Interviewer: What is the target, and where does the binder sit?

Designer: It is a FeoA-like domain protein associated with ferrous iron transport, from the Bacteroidota/Chlorobiota group. A nanobody is modelled against its strands, neighbouring loops and part of a helix. Every gain, loss or unchanged result here is a computed estimate rather than a measurement, as is every structure.

Interviewer: The target sequence is: MPEKATLALHDAELNTLYMVGRVKDQNPELLRYLEKKGVLPGVELTIVEKAPFNGPVAISLAGQVLSIGFAIAQDIFLIQPNQQ

The starting nanobody, numbered sequentially along its chain, is: QVQLVESGGGLVQAGGTLKLSCAASGSISSMDMMAWYRQAPGKQRELVASIFSSGVTIYADSVKGRFTISKDNAENTLYLRMNSLKPEDTAVYYCKAVLIRDDTAYLYWGQGTQVTVSS

Structure prediction before any mutation:
């Protein structure tokens, strides 16, 4: 069953598998940075940690951990994929 | 609906080379991402390599420098060239395609092809 990309990264649950559905296009420099890190539509990630008080979100992507600032995390929208 | 069928697996000696193919029943040019995953006995399925519509590729650290993902849009086929194979590469290899439309993800998986690397 298809799922919509309506959940922002900063609202996502820890230790849950997600897929990047889209990234809101507000800053070309930010988009280039995210592309370098592999944060692109279709990639899978999990949330490892969320720092309190609107702090950064740590994600695991392709076996590496990345720290995503709160403002950026509001612009990345996720799909919770239905399995297989 | 797109169907994916893997082929090219088999038994190979350590240090050998294999090329896996994933034939799609429909166009792959519109896919946002295609990938190879593998699952060894008693282990969780893991990402091996991804290729995005932009052409960007990512690899698991364990295969970087040895494996190459590619695709041929005209033939609707995804490839994985595996060089310098090791016994720890033994697994069932799965093809995956992701199509995102209107913020909805459609996932397609193949049935898998066995790769066995003997020492």
């Amino acid at each position: 069953m298809p799922e919509k990309a309506t959940l922002a990264l900063h609202d996502a649950e820890l230790n849950t598998l997600y897929m990047v559905g889209r990234v809101k296009d507000q800053n070309p420099e930010l988009l280039r940075y995210l592309e370098k890190k592999g944060v692109l539509p279709g990639v899978e990630l999990t949330i490892v940690e969320k720092a309190p008080f609107n702090g950064p979100v740590a994600i695991s992507l392709a076996g590496q951990v990345l720290s995503i600032g709160f403002a950026i995390a509001q612009d990345i929208f996720l799909i919770q994929p239905n399995q297989q | 609906q797109v169907q994916l069928v893997e082929s090219g697996g088999g038994l190979v000696q350590a240090g050998g080379t294999l090329k896996l193919s994933c034939a799609a029943s429909g166009s792959i040019s519109s896919m946002d991402m295609m990938a190879w995953y593998r699952q060894a006995p008693g282990k969780q399925r893991e990402l091996v390599a991804s290729i995005f519509s932009s052409g960007v590729t990512i690899y698991a650290d364990s295969v970087k420098g040895r494996f190459t993902i590619s695709k041929d849009n005209a033939e609707n086929t995804l490839y994985l060239r595996m060089n310098s194979l090791k016994p720890e590469d033994t697994a069932v290899y799965y093809c995956k395609a992701v199509l995102i439309r209107d913020d909805t993800a459609y996932l397609y998986w193949g049935q898998g092809t066995q790769v066995t690397v003997s020492s």

What does the nanobody mutant F52→L + D103→L do?

Designer: F52 in CDR2 rests on target L40 and V43. D103 in CDR3 makes a salt bridge with target R22 and a backbone hydrogen bond with A5. The mutant is predicted to bind far worse, with no reliable pose. Losing the ring, the charge or both could be responsible.

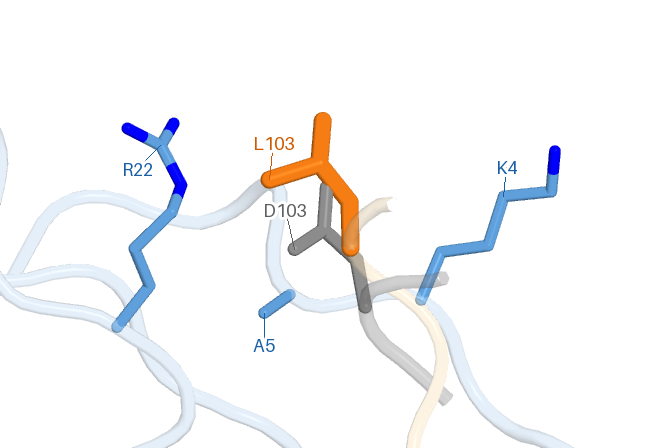
D103→L, with the old side chain gray, the new one orange, and target K4, A5 and R22 blue. The close-ups each come from a single predicted structure, whose polar contacts are dashed; the description keeps to bonds found in a majority of the models.

Interviewer: What about K96→S?

Designer: K96 in CDR3 forms a salt bridge with target E44. Serine comes out far behind in the prediction, without a convincing placement. It is presumably too short, and lacks the charge, to partner that glutamate.

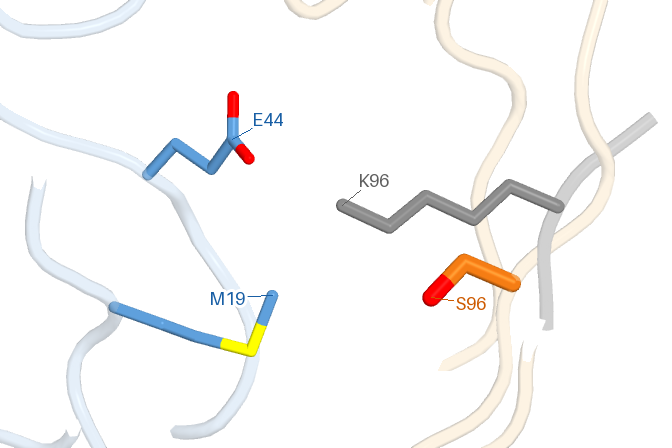
K96→S beside target M19 and E44.

Interviewer: And D103→Y?

Designer: This replaces the aspartate touching target A5 and R22, and predicted binding is about the same. Tyrosine lies against target K4 and R22, while the backbone bonds to A5 and E3 disappear. Its packing may offset the losses. The starting design remains the current lead.

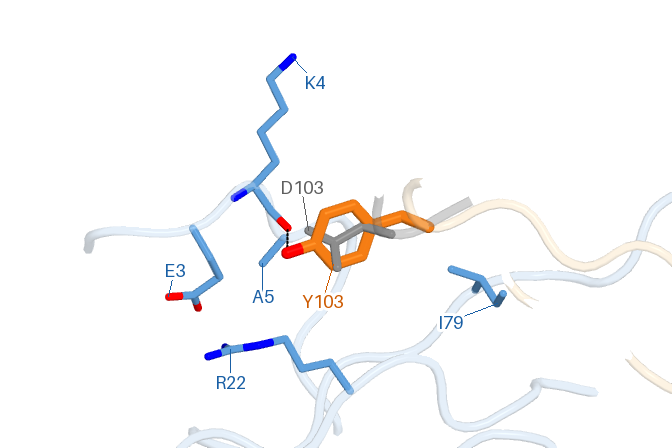
D103→Y with target K4, A5 and R22.

Interviewer: How does D32→N + S54→V + I58→L fare?

Designer: All three old residues only graze the target: D32 in CDR1 at P41, and in CDR2, S54 at E35 and L40, and I58 at V43, L61 and A62. The mutant is predicted to bind better and becomes the current lead. L58 settles against target G38 and A62, while the other two stay peripheral. Leucine's shape may fit better, though its contribution isn't isolated.

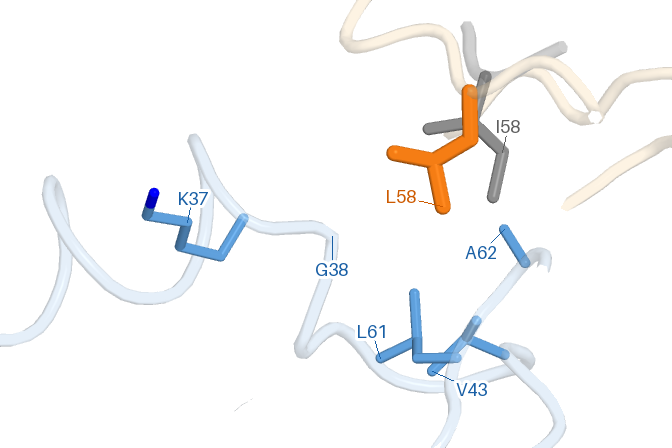
I58→L among target G38, V43, L61 and A62.

Interviewer: What happens with V54→H + L58→S + Y59→V?

Designer: V54 skims target E35 and L40, L58 meets G38 and A62, and Y59 brushes A62. The prediction puts this mutant far behind, with no dependable pose. Losing leucine's nonpolar contact is one possible cause.

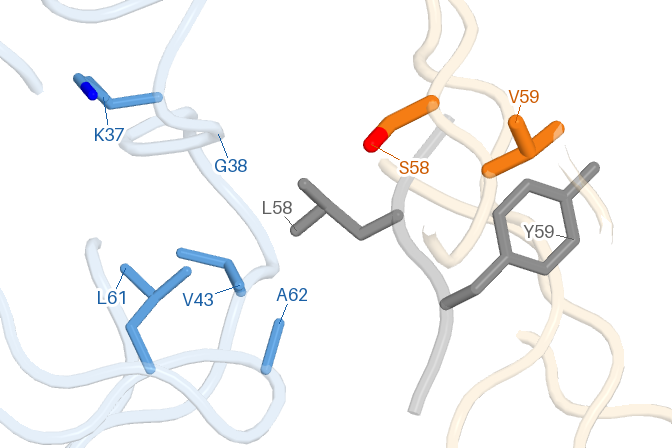
L58→S + Y59→V near target G38, L61 and A62.

Interviewer: And L58→P + Y59→P?

Designer: These are the same CDR2 neighbours beside target A62. The mutant is predicted to bind much worse and finds no clear placement. Proline restricts the backbone and cannot donate a backbone hydrogen bond, so two together may distort this segment.

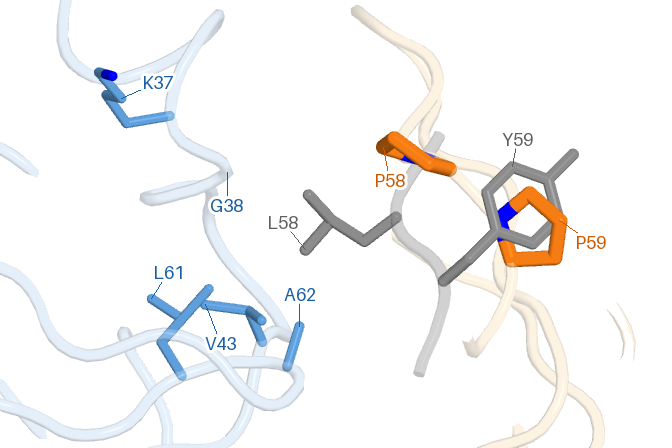
L58→P + Y59→P near target G38, L61 and A62.

Interviewer: What does M33→R do?

Designer: M33 in CDR1 lies against target G42. Arginine comes out ahead in the prediction and joins the current lead. It hydrogen-bonds to the backbone of target G42, touches V43 and forms a salt bridge with E44. Its long stem probably preserves methionine's packing while its charged tip adds polar partners.

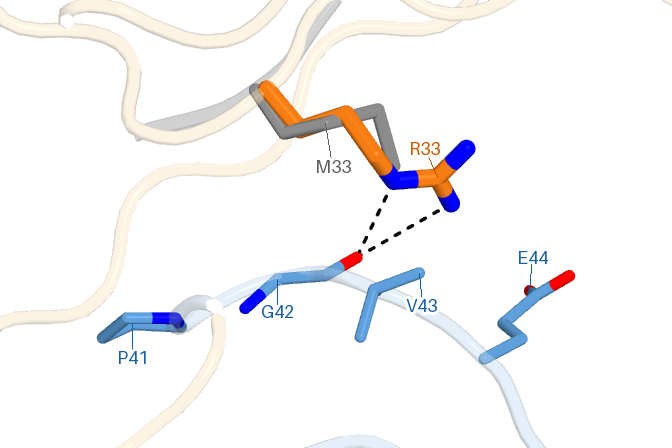
M33→R with target G42, V43 and E44.

Interviewer: How about F52→M + D103→E + T104→A?

Designer: F52 now covers target G38, L40 and V43, D103 engages A5 and R22, and T104 touches P2. Predicted binding is far worse, and the pose is unresolved. Since position 103 tolerates tyrosine, I suspect the lost ring at 52, but the effects can't be separated.

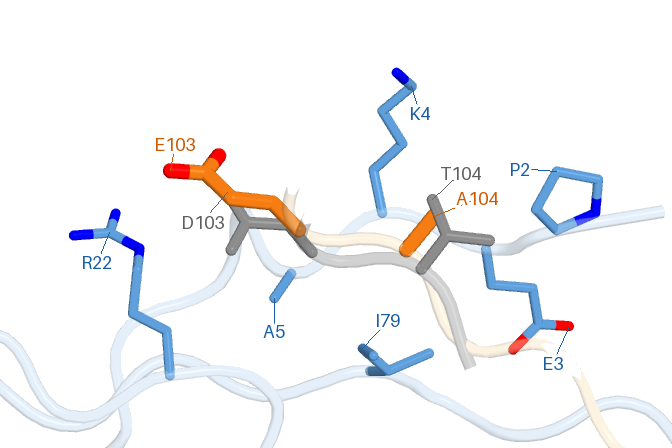
D103→E + T104→A beside target P2, A5 and R22.

Interviewer: And N32→R + K96→D?

Designer: N32 rests on target P41, and K96 pairs with E44. This mutant falls far behind in the prediction, with no trustworthy pose. Aspartate at 96 would plausibly repel the target glutamate, although the arginine may also contribute.

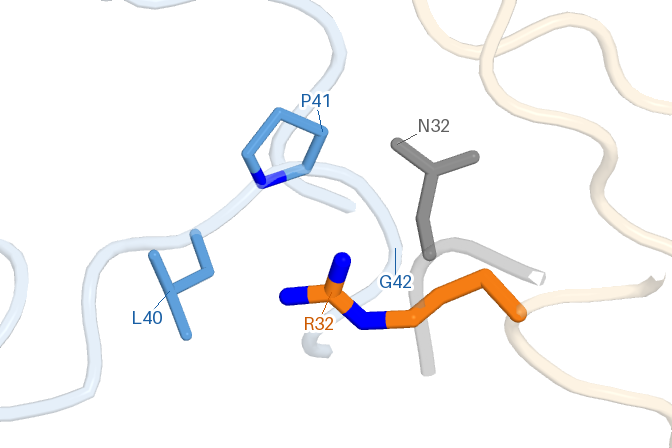
N32→R beside target L40, P41 and G42.

Interviewer: What about A105→S + L107→F?

Designer: In CDR3, A105 contacts target I79 and L107 contacts M19. The pair is predicted to bind far worse. Serine only grazes target M19 and I79, while phenylalanine reaches M19 and P81. Binder V98 and I100 both lose target G42, suggesting that the loop sits less snugly.

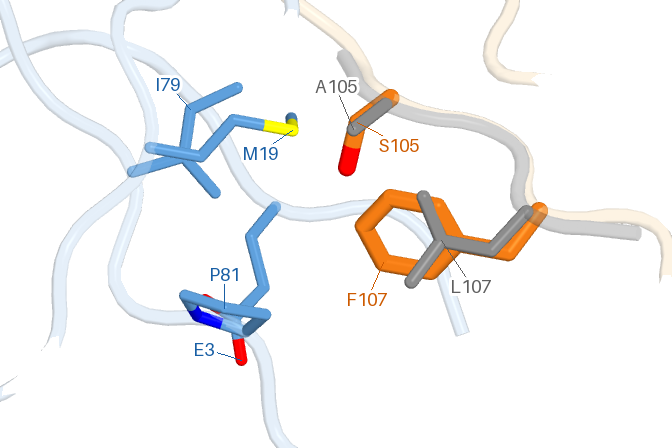
A105→S + L107→F with target M19, I79 and P81.

Interviewer: How does V56→T + L107→Q compare?

Designer: V56 in CDR2 leans on target L40, and L107 on M19. This mutant is predicted to bind better, so both substitutions enter the current lead. T56 hydrogen-bonds to the backbone of target E35, and Q107 keeps the M19 contact. Adding a hydroxyl to a valine-sized residue may help, but either substitution could carry the gain.

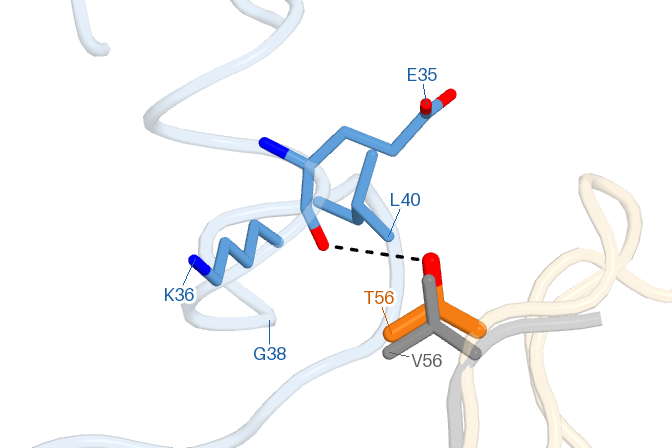
V56→T near target E35, G38 and L40.

Interviewer: What happens with F52→D + I100→W?

Designer: F52 covers the target patch around L40, and I100 in CDR3 fits against G21, P41 and G42. The mutant comes out far behind in the prediction and cannot be placed reliably. Charge on a nonpolar patch and bulk against the target backbone could both hurt.

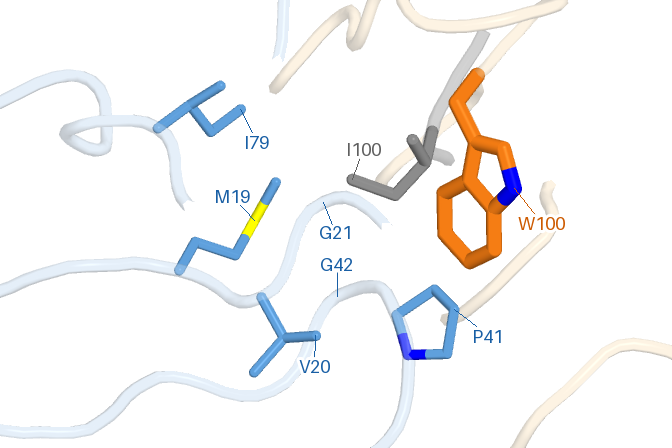
I100→W among target G21, P41, G42 and I79.

Interviewer: And F52→Q + K96→Q + I100→K?

Designer: This replaces those same two nonpolar residues, plus the lysine paired with target E44. It is predicted to bind much worse, with no credible pose, perhaps because hydrophobic packing and a salt bridge are given up together.

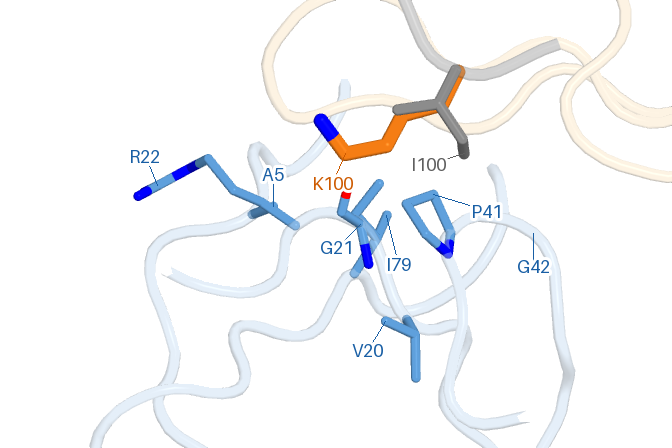
I100→K laid onto the earlier design's pose, with target G21, R22, P41 and G42.

Interviewer: What about N32→S + V54→T + I100→T?

Designer: N32 touches target P41, V54 now rests on E35 and L40, and I100 meets G21, P41 and G42. The mutant comes out behind in the prediction. S32 keeps its contact, T54 hydrogen-bonds to target E35, and T100 touches I79 instead. Binder T56 and D103 lose their hydrogen bonds to the target backbone, so the losses seem to outweigh the new bond.

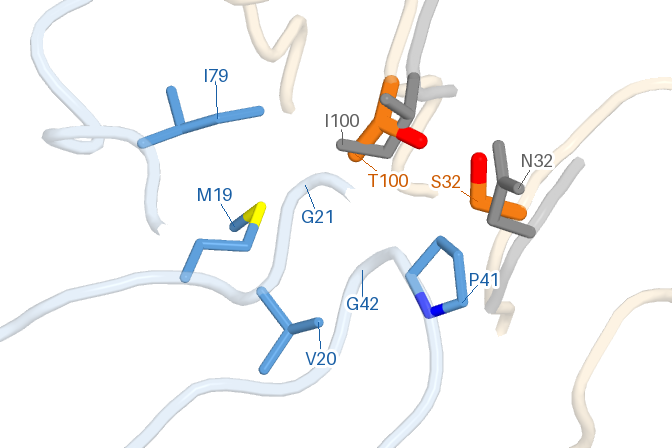
I100→T + N32→S with target G21, P41, G42 and I79.

Interviewer: How does N32→K + F52→H + V98→W fare?

Designer: N32 sits on target P41, F52 on the L40 patch, and V98 in CDR3 on M19 and G42. Predicted binding is far worse, with no settled pose. Histidine may be too polar or tryptophan too large, and the lysine's part is unknown.

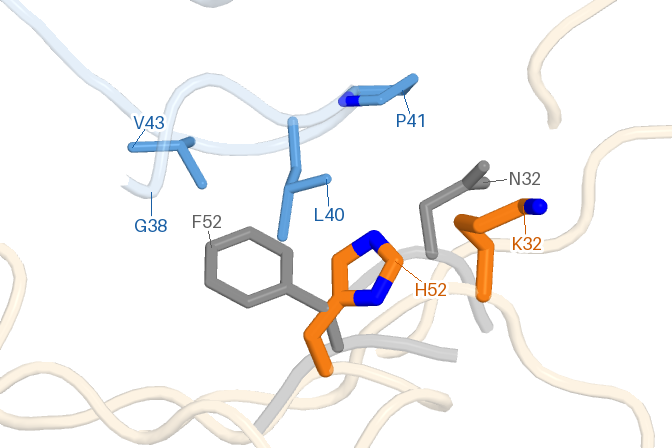
F52→H + N32→K beside target G38, L40, P41 and V43.

Interviewer: And Q107→F?

Designer: Q107 lies along target M19. Phenylalanine is predicted to bind worse. It still touches that methionine, but binder L47 loses target A62 and binder V98 loses target G42. As in the earlier mutant containing F107, the rigid ring may nudge other contacts apart.

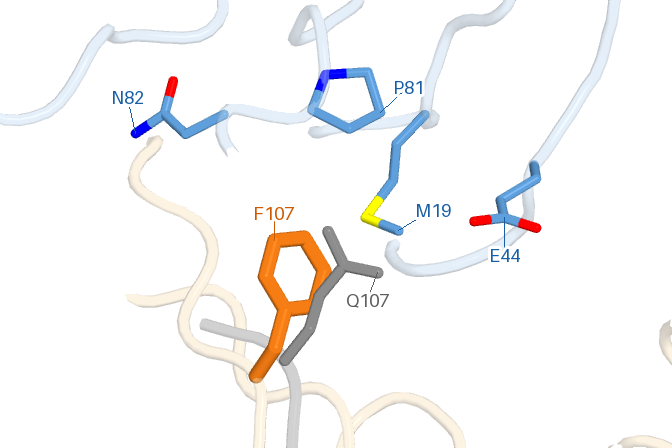
Q107→F near target M19, E44 and P81.

Interviewer: What does F52→G do?

Designer: It removes the ring covering target G38, L40 and V43, and comes out far behind in the prediction. Glycine makes no lasting contact, and binder R33 loses its hydrogen bond to target G42. Binder L58 picks up target V43, apparently too little to compensate. This single substitution suggests that the ring also steadies its neighbours.

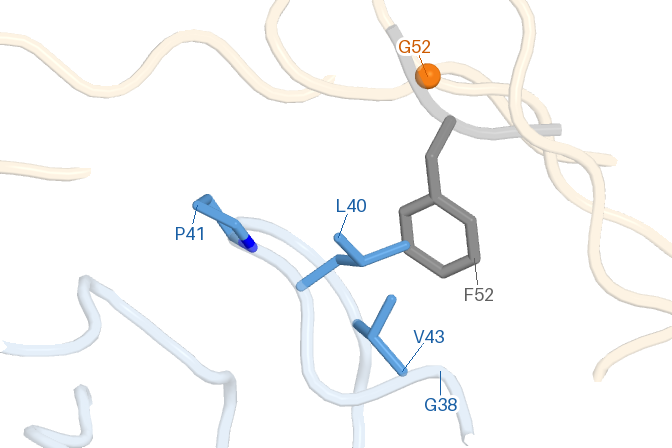
F52→G with target G38, L40, P41 and V43.

Interviewer: How about N32→L + R33→K?

Designer: N32 contacts target P41, while R33 bonds to G42 and E44. The mutant is predicted to bind far worse, and its placement is uncertain. Lysine keeps the charge but may not bridge both partners as arginine's forked tip does. The leucine could also be responsible.

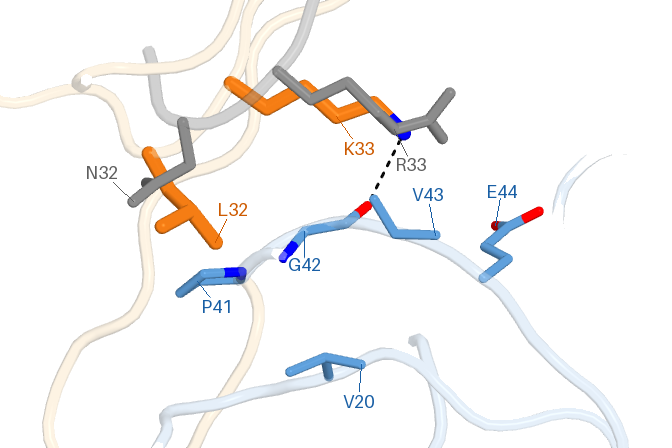
R33→K + N32→L beside target P41, G42 and E44.

Interviewer: Which design is best overall?

Designer: The current lead, carrying D32→N + M33→R + S54→V + V56→T + I58→L + L107→Q. It is predicted to bind far better than the start, with moderate confidence in the modelled interface.

Its sequence is: QVQLVESGGGLVQAGGTLKLSCAASGSISSMNRMAWYRQAPGKQRELVASIFSVGTTLYADSVKGRFTISKDNAENTLYLRMNSLKPEDTAVYYCKAVLIRDDTAYQYWGQGTQVTVSS

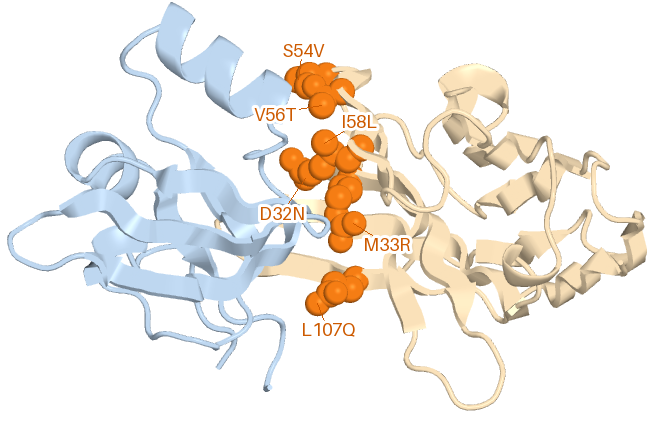
The final complex, with the target pale blue, the binder pale orange and the substituted side chains as orange spheres.

Interviewer: What does this target want from a binder?

Designer: The predictions favor positive charge around target E44, supplied by binder R33 and K96 alongside a hydrogen bond from framework Y37, and phenylalanine at 52 over target L40 and V43. Single substitutions support positions 33, 52 and 96 most directly.

With less certainty, they favor aliphatic side chains at binder 54, 58, 98 and 100, threonine at 56 facing the backbone of target E35, alanine at 105 against I79, and glutamine at 107 along M19. Position 103 accepts aspartate or tyrosine.

They disfavor removing the ring at 52 or the charge at 96, and placing phenylalanine at 107. Combined substitutions also caution against prolines at 58 and 59, tryptophan at 98 or 100, and polar residues at 100.